Nanobody mutations against a RelE/ParE family toxin

The starting design was a 114-residue nanobody, modelled against a type II toxin-antitoxin system RelE/ParE family toxin from Actinomycetes. All structures were computed, and every statement about binding rests on a prediction of interface quality, not on a measurement.

Target: MYRDWVWWPNDPGRRSRALEEFKDLPKPVRGELLALIRRFLQGESRFKDVKDLGGGIKEIRHRAGNNHYRVLFFIEGEVCVGLTCFYKNQNKTERDDLERARSRRASYG

Starting nanobody: QVQLVESGGGLVQVGGSLRLSCVVSGSIFSLLTIGWYRQAPGKRREMVADISSLGSTRYAGSVKGRFTISRDNAKKTSYLQMNNVKPEDTGVYYCRLGLRSRYWGQGTQVTVSS

Co-folded model of the target and the binder:
Amino acid sequence: MYRDWVWWPNDPGRRSRALEEFKDLPKPVRGELLALIRRFLQGESRFKDVKDLGGGIKEIRHRAGNNHYRVLFFIEGEVCVGLTCFYKNQNKTERDDLERARSRRASYG
Amino acid sequence: QVQLVESGGGLVQVGGSLRLSCVVSGSIFSLLTIGWYRQAPGKRREMVADISSLGSTRYAGSVKGRFTISRDNAKKTSYLQMNNVKPEDTGVYYCRLGLRSRYWGQGTQVTVSS
């Protein structure tokens, strides 16, 4: 069980590109992703909703029709840190998105 | 910008009650723990209570059973109900948004008199 979800870089003096990416998603999708985030904080995620990508990075997954949406994040103590949000085209590699998340995590703190 | 405004402080007699409020402006309140801290003159700021986004509470041992924290996510507000106050409860009370953030309010003074 976790207590907080923050958006990288979680610094009052800096823009949060992670939050901006989340806000760029369609409003209904943002609502569903927030519900999934809250479920994860409670330790009540379904198996299909969260994937471990290795290296301490996890993925919250949502599908609306044929559209796939992702939030990549990591855990630091009681806090979950949202690293990036994006729309996923089916069958495209996630390499660039995962690399972005890893870079952002490395710069966190 | 995120802004926190505390209110409800003042003078209260030993054994009395006081309710503090913290109103948060900003779009991220519902995912964050909100907490109350206090600082007496010449002392370090200490945690009093916090409440997670999902309603889970924690209390400092010195206030457990006397203080109650709550939150209203629709109003972006946290409340600290202080009952059976003691002289050691005197200090400036601050609300904080997030466990590892630097989002603090300006503080509200609570003075417990005999």
């Amino acid at each position: 069980m976790y207590r907080d979800w923050v958006w990288w870089p979680n610094d009052p003096g800096r823009r949060s590109r992670a939050l901006e990416e989340f806000k760029d998603l369609p409003k209904p999708v943002r609502g569903e992703l927030l519900a999934l985030i809250r479920r994860f904080l409670q330790g009540e995620s379904r198996f299909k909703d969260v994937k471990d990508l290795g290296g301490g990075i996890k993925e919250i997954r949502h599908r609306a029709g044929n559209n796939h949406y992702r939030v990549l994040f990591f855990i630091e103590g009681e806090v979950c840190v949202g690293l990036t949000c994006f729309y996923k085209n089916q069958n495209k590699t996630e390499r660039d998105d995962l690399e972005r998340a890893r870079s952002r995590r490395a710069s966190y703190g | 910008q995120v802004q926190l405004v505390e209110s409800g402080g003042g003078l209260v007699q030993v054994g009395g009650s006081l309710r503090l409020s913290c109103v948060v402006s900003g779009s991220i309140f519902s995912l964050l723990t909100i907490g109350w801290y206090r600082q007496a003159p010449g002392k370090r700021r200490e945690m009093v209570a916090d409440i997670s986004s999902l309603g889970s509470t924690r209390y400092a041992g010195s206030v457990k059973g006397r203080f109650t924290i709550s939150r209203d996510n629709a109003k972006k507000t946290s409340y600290l109900q202080m009952n059976n106050v003691k002289p050691e409860d005197t200090g400036v009370y601050y609300c904080r948004l997030g466990l590892r953030s630097r989002y603090w309010g300006q503080g509200t003074q609570v003075t417990v008199s005999s």

Numbering runs sequentially along each chain, not by an antibody scheme. CDR1 lay along the target's N-terminal strand: binder L31 paired backbone to backbone with target W5, while binder L32 and T33 met target D4. In CDR2, binder D50 formed a salt bridge with target R3, binder R58 formed one with target E78, and binder L54 rested on the helix carrying target R38, L41 and Q42. From CDR3, L99 packed among target R3, D4, E78 and V79, and binder R100 paired with target E76.

Each mutant was built on the best design so far, called the template. All mutations were in the binder.

1. I28M scored level with the template, which was kept. This CDR1 isoleucine only grazed target L19, and methionine brushed both L19 and W7. Swapping one hydrophobic side chain for another apparently mattered little with so light a contact.

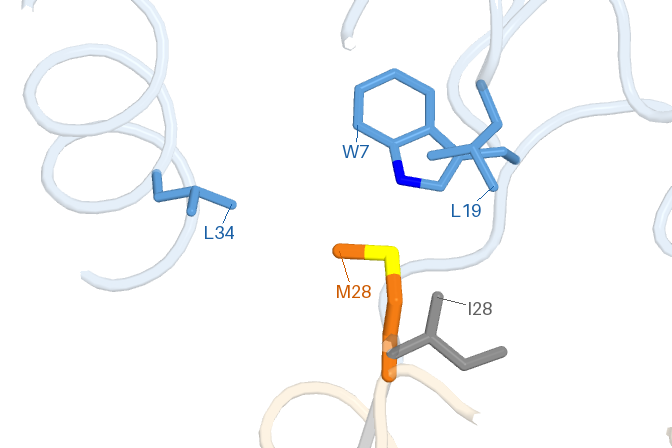
I28M near target W7, L19 and L34, with the old side chain in gray, the new one in orange and target residues in blue. Each close-up shows one of several predicted models, with close polar atoms joined by dashes; some don't hold up in repeat predictions, and the text doesn't count them.

2. With L54F and R100N together, the modelled interface improved greatly, and this mutant became the template. In CDR2, F54 packed on target Q42 alone, where leucine had also reached R38 and L41. In CDR3, N100 gave up the salt bridge to target E76 and only skimmed E76 and V79. Hydrogen bonds from binder S30 to target R38 and from binder T33 to target R3 also disappeared. These losses do not explain the gain, and neither mutation could be credited separately.

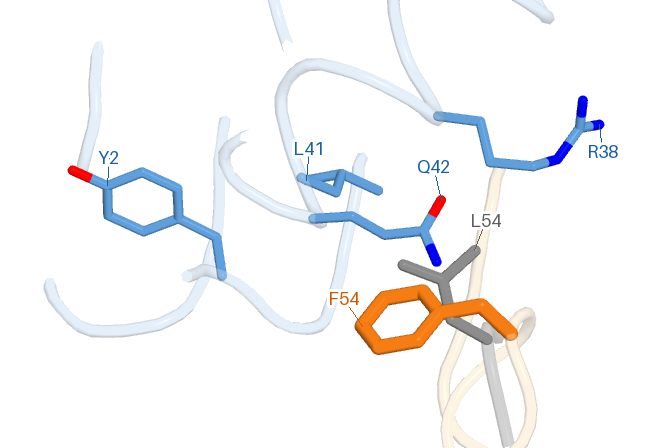
L54F with target Y2, R38, L41 and Q42.

3. I28N scored far below the template and was dropped. Neither residue held a steady contact with the target, yet the pose shifted. Since methionine had been tolerated, a hydrophobic residue here may help to shape CDR1, though the contacts offered no direct explanation.

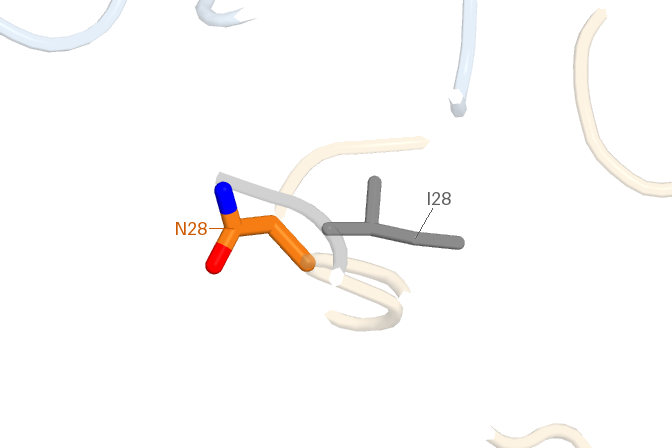
I28N, with the old binder laid onto the new pose and no target residue close enough to draw.

4. On making L32F, the modelled interface deteriorated sharply, so leucine stayed. It had packed on target D4, whereas phenylalanine lay against the loop of target N10, D11 and P12 in a shifted pose. Binder V2 and S27 picked up target P12, but the backbone bonds from binder L31 to target W5 and from binder T33 to target D4 were lost, as was the F54 packing on target Q42. The ring seemed to suit the strand pairing poorly.

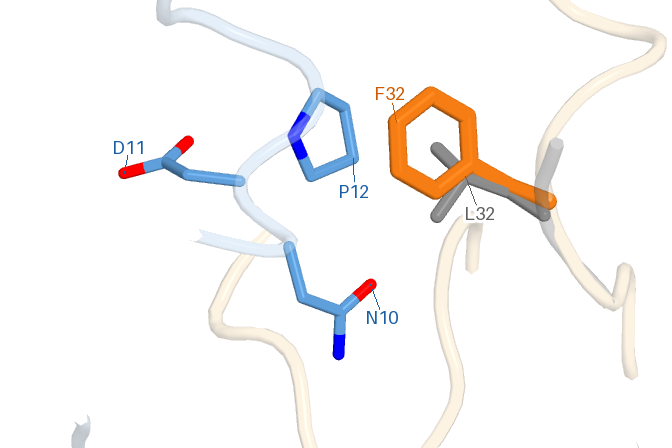
L32F with target N10, D11 and P12, the old binder laid onto the new pose.

5. The pair L32Y and N100R scored below the template, and neither was kept. R100 restored the salt bridge to target E76, while Y32 left target D4 for D11 and P12. The pose moved and the same backbone bonds to target W5 and D4 broke. The resemblance to mutant 4 suggested the ring as a cause, although the two mutations were not separated here.

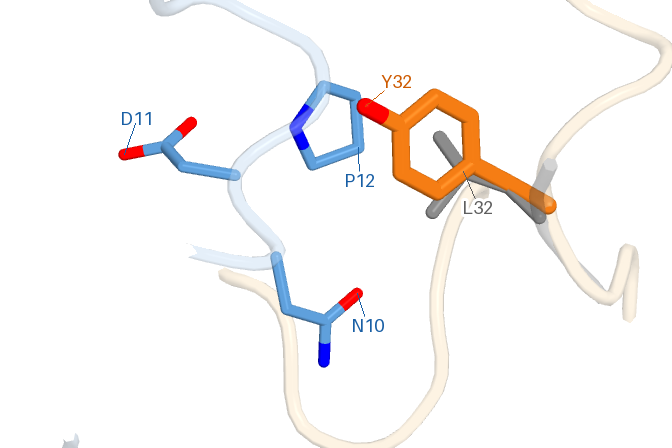
L32Y with target N10, D11 and P12, the old binder laid onto the new pose.

6. L31N made the modelled interface deteriorate severely and was discarded. In CDR1, asparagine preserved the backbone bond to target W5 and the packing on L41, but lost leucine's packing on R38. A small polar amide was probably a poor cover for this largely hydrophobic patch between strand and helix.

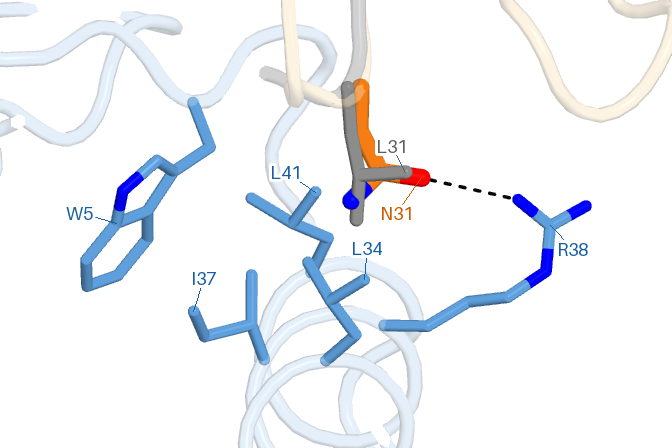
L31N with target W5, L34, I37, R38 and L41.

7. L32H combined with I51L scored far below the template, which stood. H32 packed on target P12 instead of D4, and L51 in CDR2 lost isoleucine's faint touch on target R3. Again the pose shifted and the backbone bonds to target W5 and D4 gave way. This matched the other rings at position 32, but I51L may have contributed.

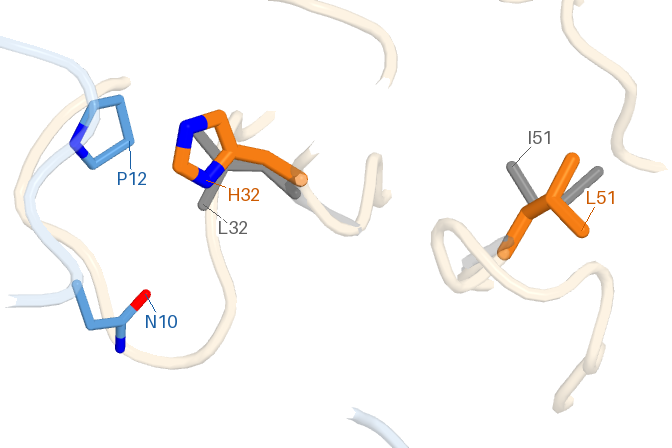
L32H and I51L with target N10 and P12, the old binder laid onto the new pose.

8. After T33Y, the modelled interface deteriorated markedly, and threonine was retained. It had hydrogen-bonded to target D4 through both backbone and side chain, whereas tyrosine hardly reached that residue. In the shifted pose binder S52 and S53 took over D4, and the pairing with target W5 was lost. The site appeared to need a hydroxyl held close to the main chain.

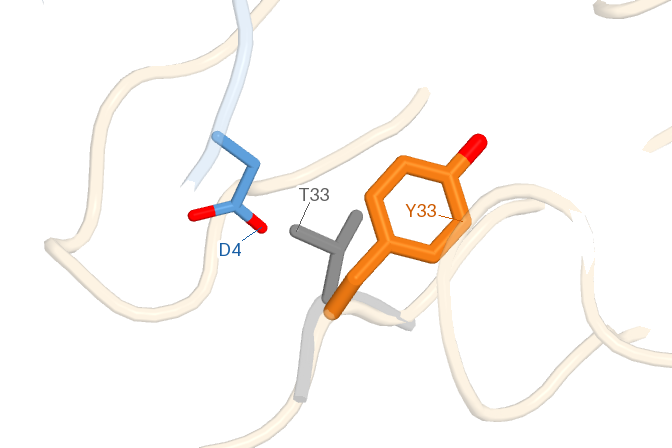
T33Y with target D4, the old binder laid onto the new pose.

9. The mutant carrying L31K and L99F scored far below the template and was set aside. No reliable placement on the target emerged, so new contacts could not be read. Lysine might have been repelled by target R38, and phenylalanine might have crowded leucine's site among target R3, D4, E78 and V79. Either or both could have been responsible.

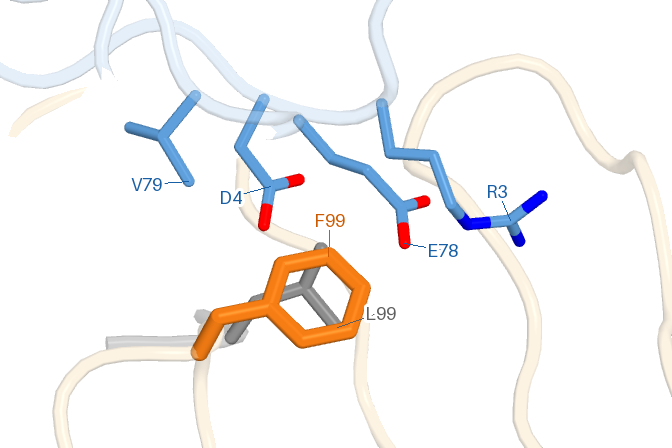
L99F with target R3, D4, E78 and V79.

10. F29D improved the modelled interface and was carried into the template. This CDR1 phenylalanine had packed on the helical target residues L19 and K23. Aspartate kept the backbone hydrogen bond to target W7, still touched L19, and formed a salt bridge with K23. A complementary charge seemed to serve the lysine better than an aromatic face had.

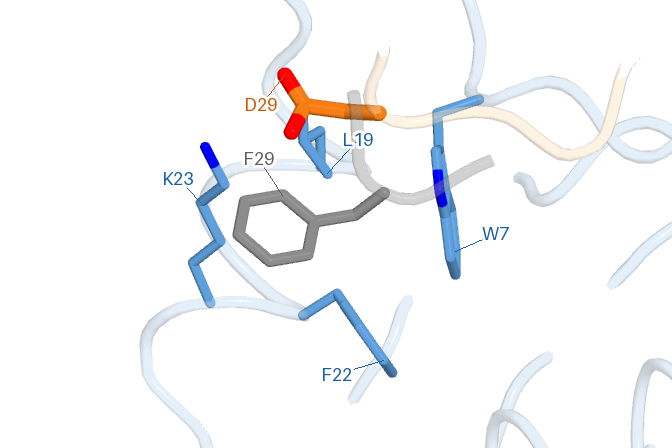
F29D with target W7, L19, F22 and K23.

11. With L31F and G98L, the modelled interface deteriorated steeply, and both were rejected. F31 lost the backbone bond to target W5 and the packing on W5 and L41, while L98 in CDR3 lost glycine's marginal contact with target D4. The binder moved, and its D29 parted from target W7 and K23. Replacing glycine can strain or crowd a loop, so the result could not be pinned on phenylalanine.

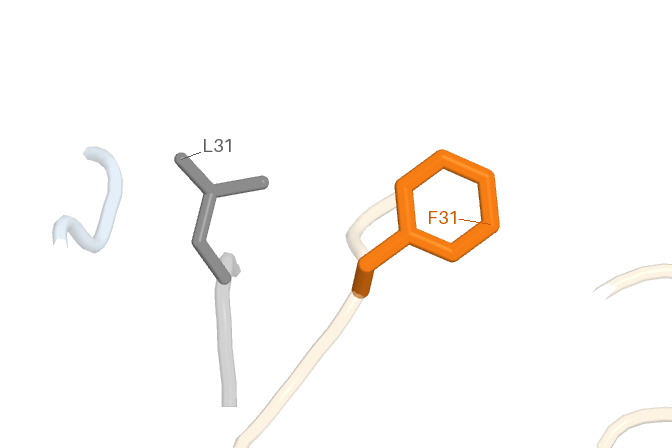
L31F, with the old binder laid onto the new pose and no target residue close enough to draw.

12. L32Y, now on its own, scored below the template and was not adopted. Tyrosine only grazed target D4, where leucine had packed against it. The ring was therefore unfavorable even without N100R or a notable change of pose, probably because it fitted less closely beside the strand.

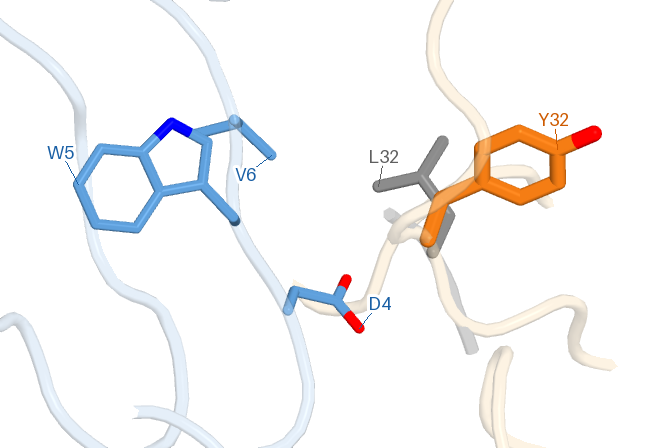
L32Y with target D4, W5 and V6.

13. S30R caused the modelled interface to deteriorate, so serine remained. It had packed on target V6, but arginine found no stable partner. Neighboring binder D29 lost its hold on target W7 and L19, and binder S56 lost a hydrogen bond to target R3. A long, charged side chain may have unsettled this close approach of CDR1 to the strand.

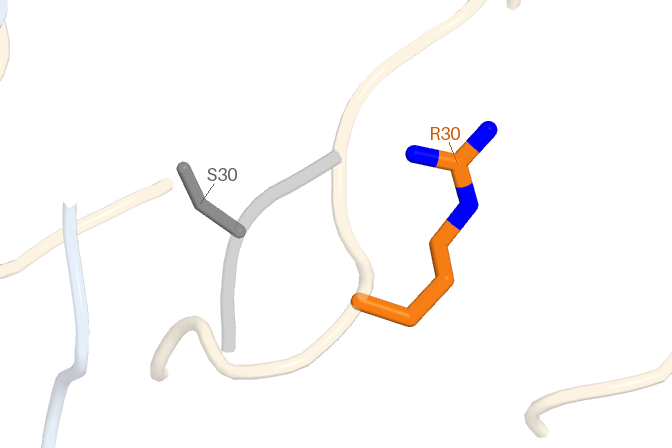
S30R, with the old binder laid onto the new pose and no target residue close enough to draw.

14. S56D left the modelled interface essentially unchanged, and the template stood. In CDR2, aspartate kept the backbone bond to target R3 and replaced serine's side-chain hydrogen bond with a salt bridge. R3 already had binder D50 as a partner in the starting design, so another acid may have added little.

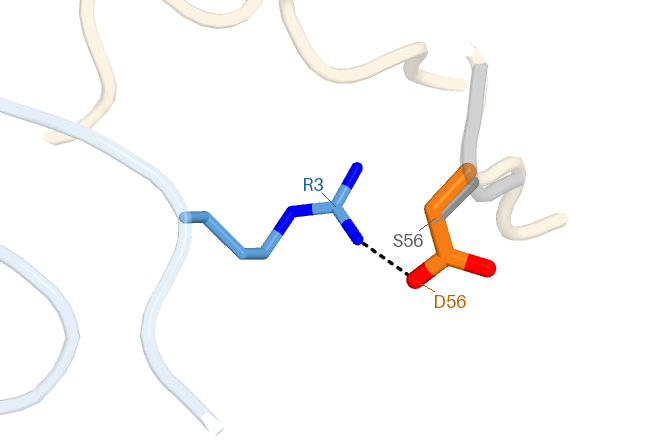
S56D with target R3.

15. L31Y scored above the template and replaced it. Tyrosine kept the backbone bond to target W5, packed on L34, I37, R38 and L41, and hydrogen-bonded to the backbone of L34. Binder S30 gained a bond and packing with target W5, and binder F54 reached target R38, although contacts with target L19 and V79 faded. The ring appeared to cover the helix face more fully, with its hydroxyl anchoring the tip.

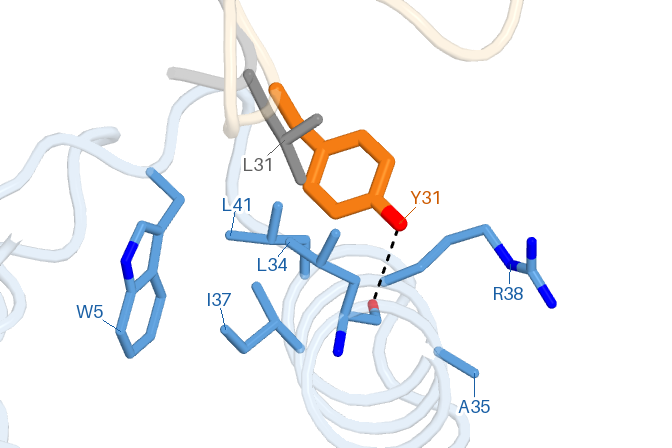
L31Y with target W5, L34, A35, I37, R38 and L41.

16. With Y31N, the modelled interface deteriorated heavily, and tyrosine was kept. Asparagine held the backbone bond to target W5 and hydrogen-bonded to R38, but packed only on L41 and lost the bond to L34. Supporting contacts from binder S30, F54 and R102 went too. As in mutant 6, a short polar residue seemed to leave too much of the patch uncovered.

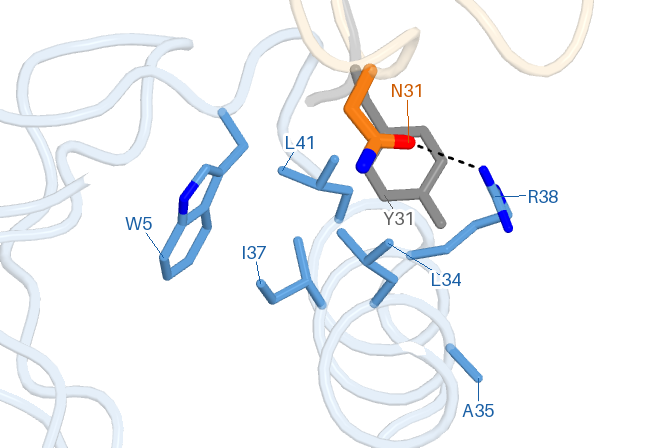
Y31N with target W5, L34, A35, I37, R38 and L41.

17. R102H scored about the same as the template and was not taken forward. In CDR3, histidine kept the packing on target P12 but lost arginine's salt bridge to D11. That charge pair evidently contributed little, perhaps because it lay at the edge of the interface.

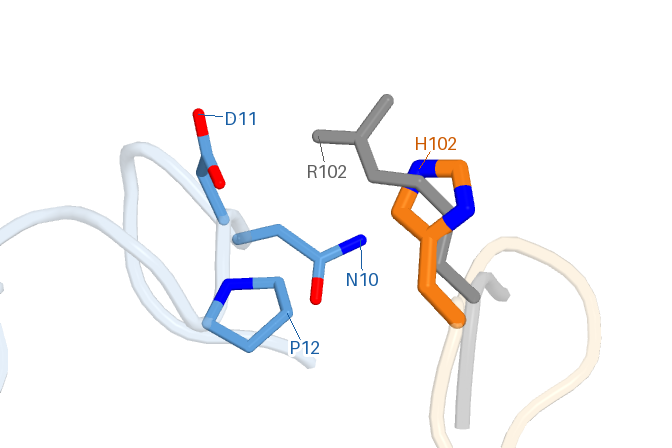
R102H with target N10, D11 and P12.

18. Y31E scored below the template, which was retained. Glutamate kept the backbone bond to target W5, packed on W5, R38 and L41, and formed a salt bridge with R38. It lost target L34 and I37, however, and binder S30 let go of W5. Its length and charge may explain why it cost less than asparagine, but they did not make up for the ring.

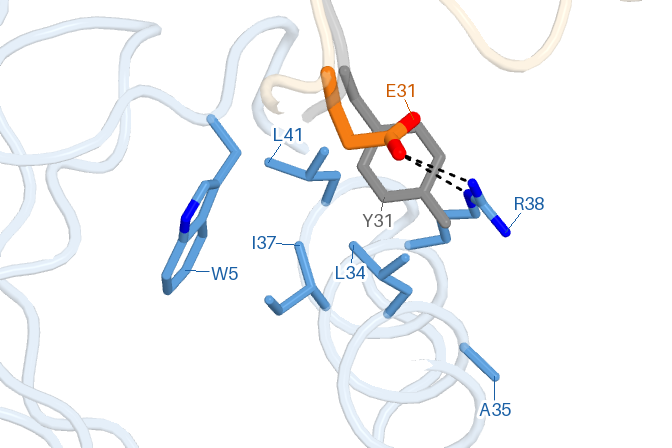
Y31E with target W5, L34, A35, I37, R38 and L41.

The best design overall was mutant 15, carrying F29D, L31Y, L54F and R100N. Its interface was confidently predicted and scored far above that of the starting design.

Final nanobody: QVQLVESGGGLVQVGGSLRLSCVVSGSIDSYLTIGWYRQAPGKRREMVADISSFGSTRYAGSVKGRFTISRDNAKKTSYLQMNNVKPEDTGVYYCRLGLNSRYWGQGTQVTVSS

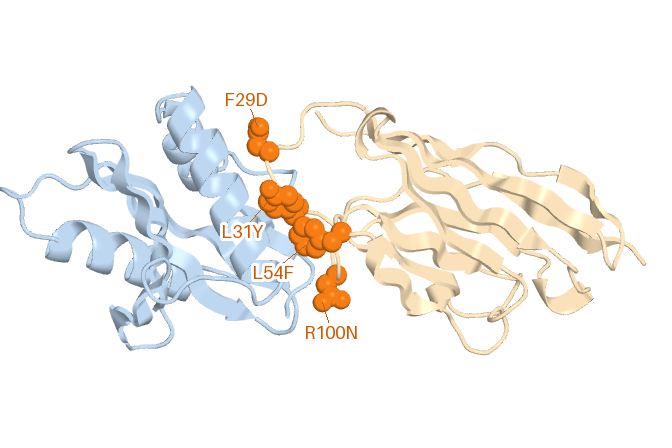
The final complex, with the target in pale blue, the binder in pale orange and side chains that differ from the start as orange spheres.

For this target, the predictions favored a CDR1 bonded along the strand from target D4 to W7. They favored an acid at binder position 29 facing target K23, a small serine at 30, and tyrosine at 31 against target L34, I37, R38 and L41. Leucine at 32 and threonine at 33 suited target D4, and position 28 did best with a hydrophobic residue. F54 and N100 were favored as a pair. Binder D50, R58 and L99 held the region around target R3 and E78 in both the starting and final designs, though none was tested alone.

The predictions disfavored rings at 32 and 33, arginine at 30, asparagine at 28 or 31, and glutamate in place of Y31. Salt bridges at 56 and 102 made little difference, and those at 31 and 100 did not rescue mutants that had lost packing or strand pairing.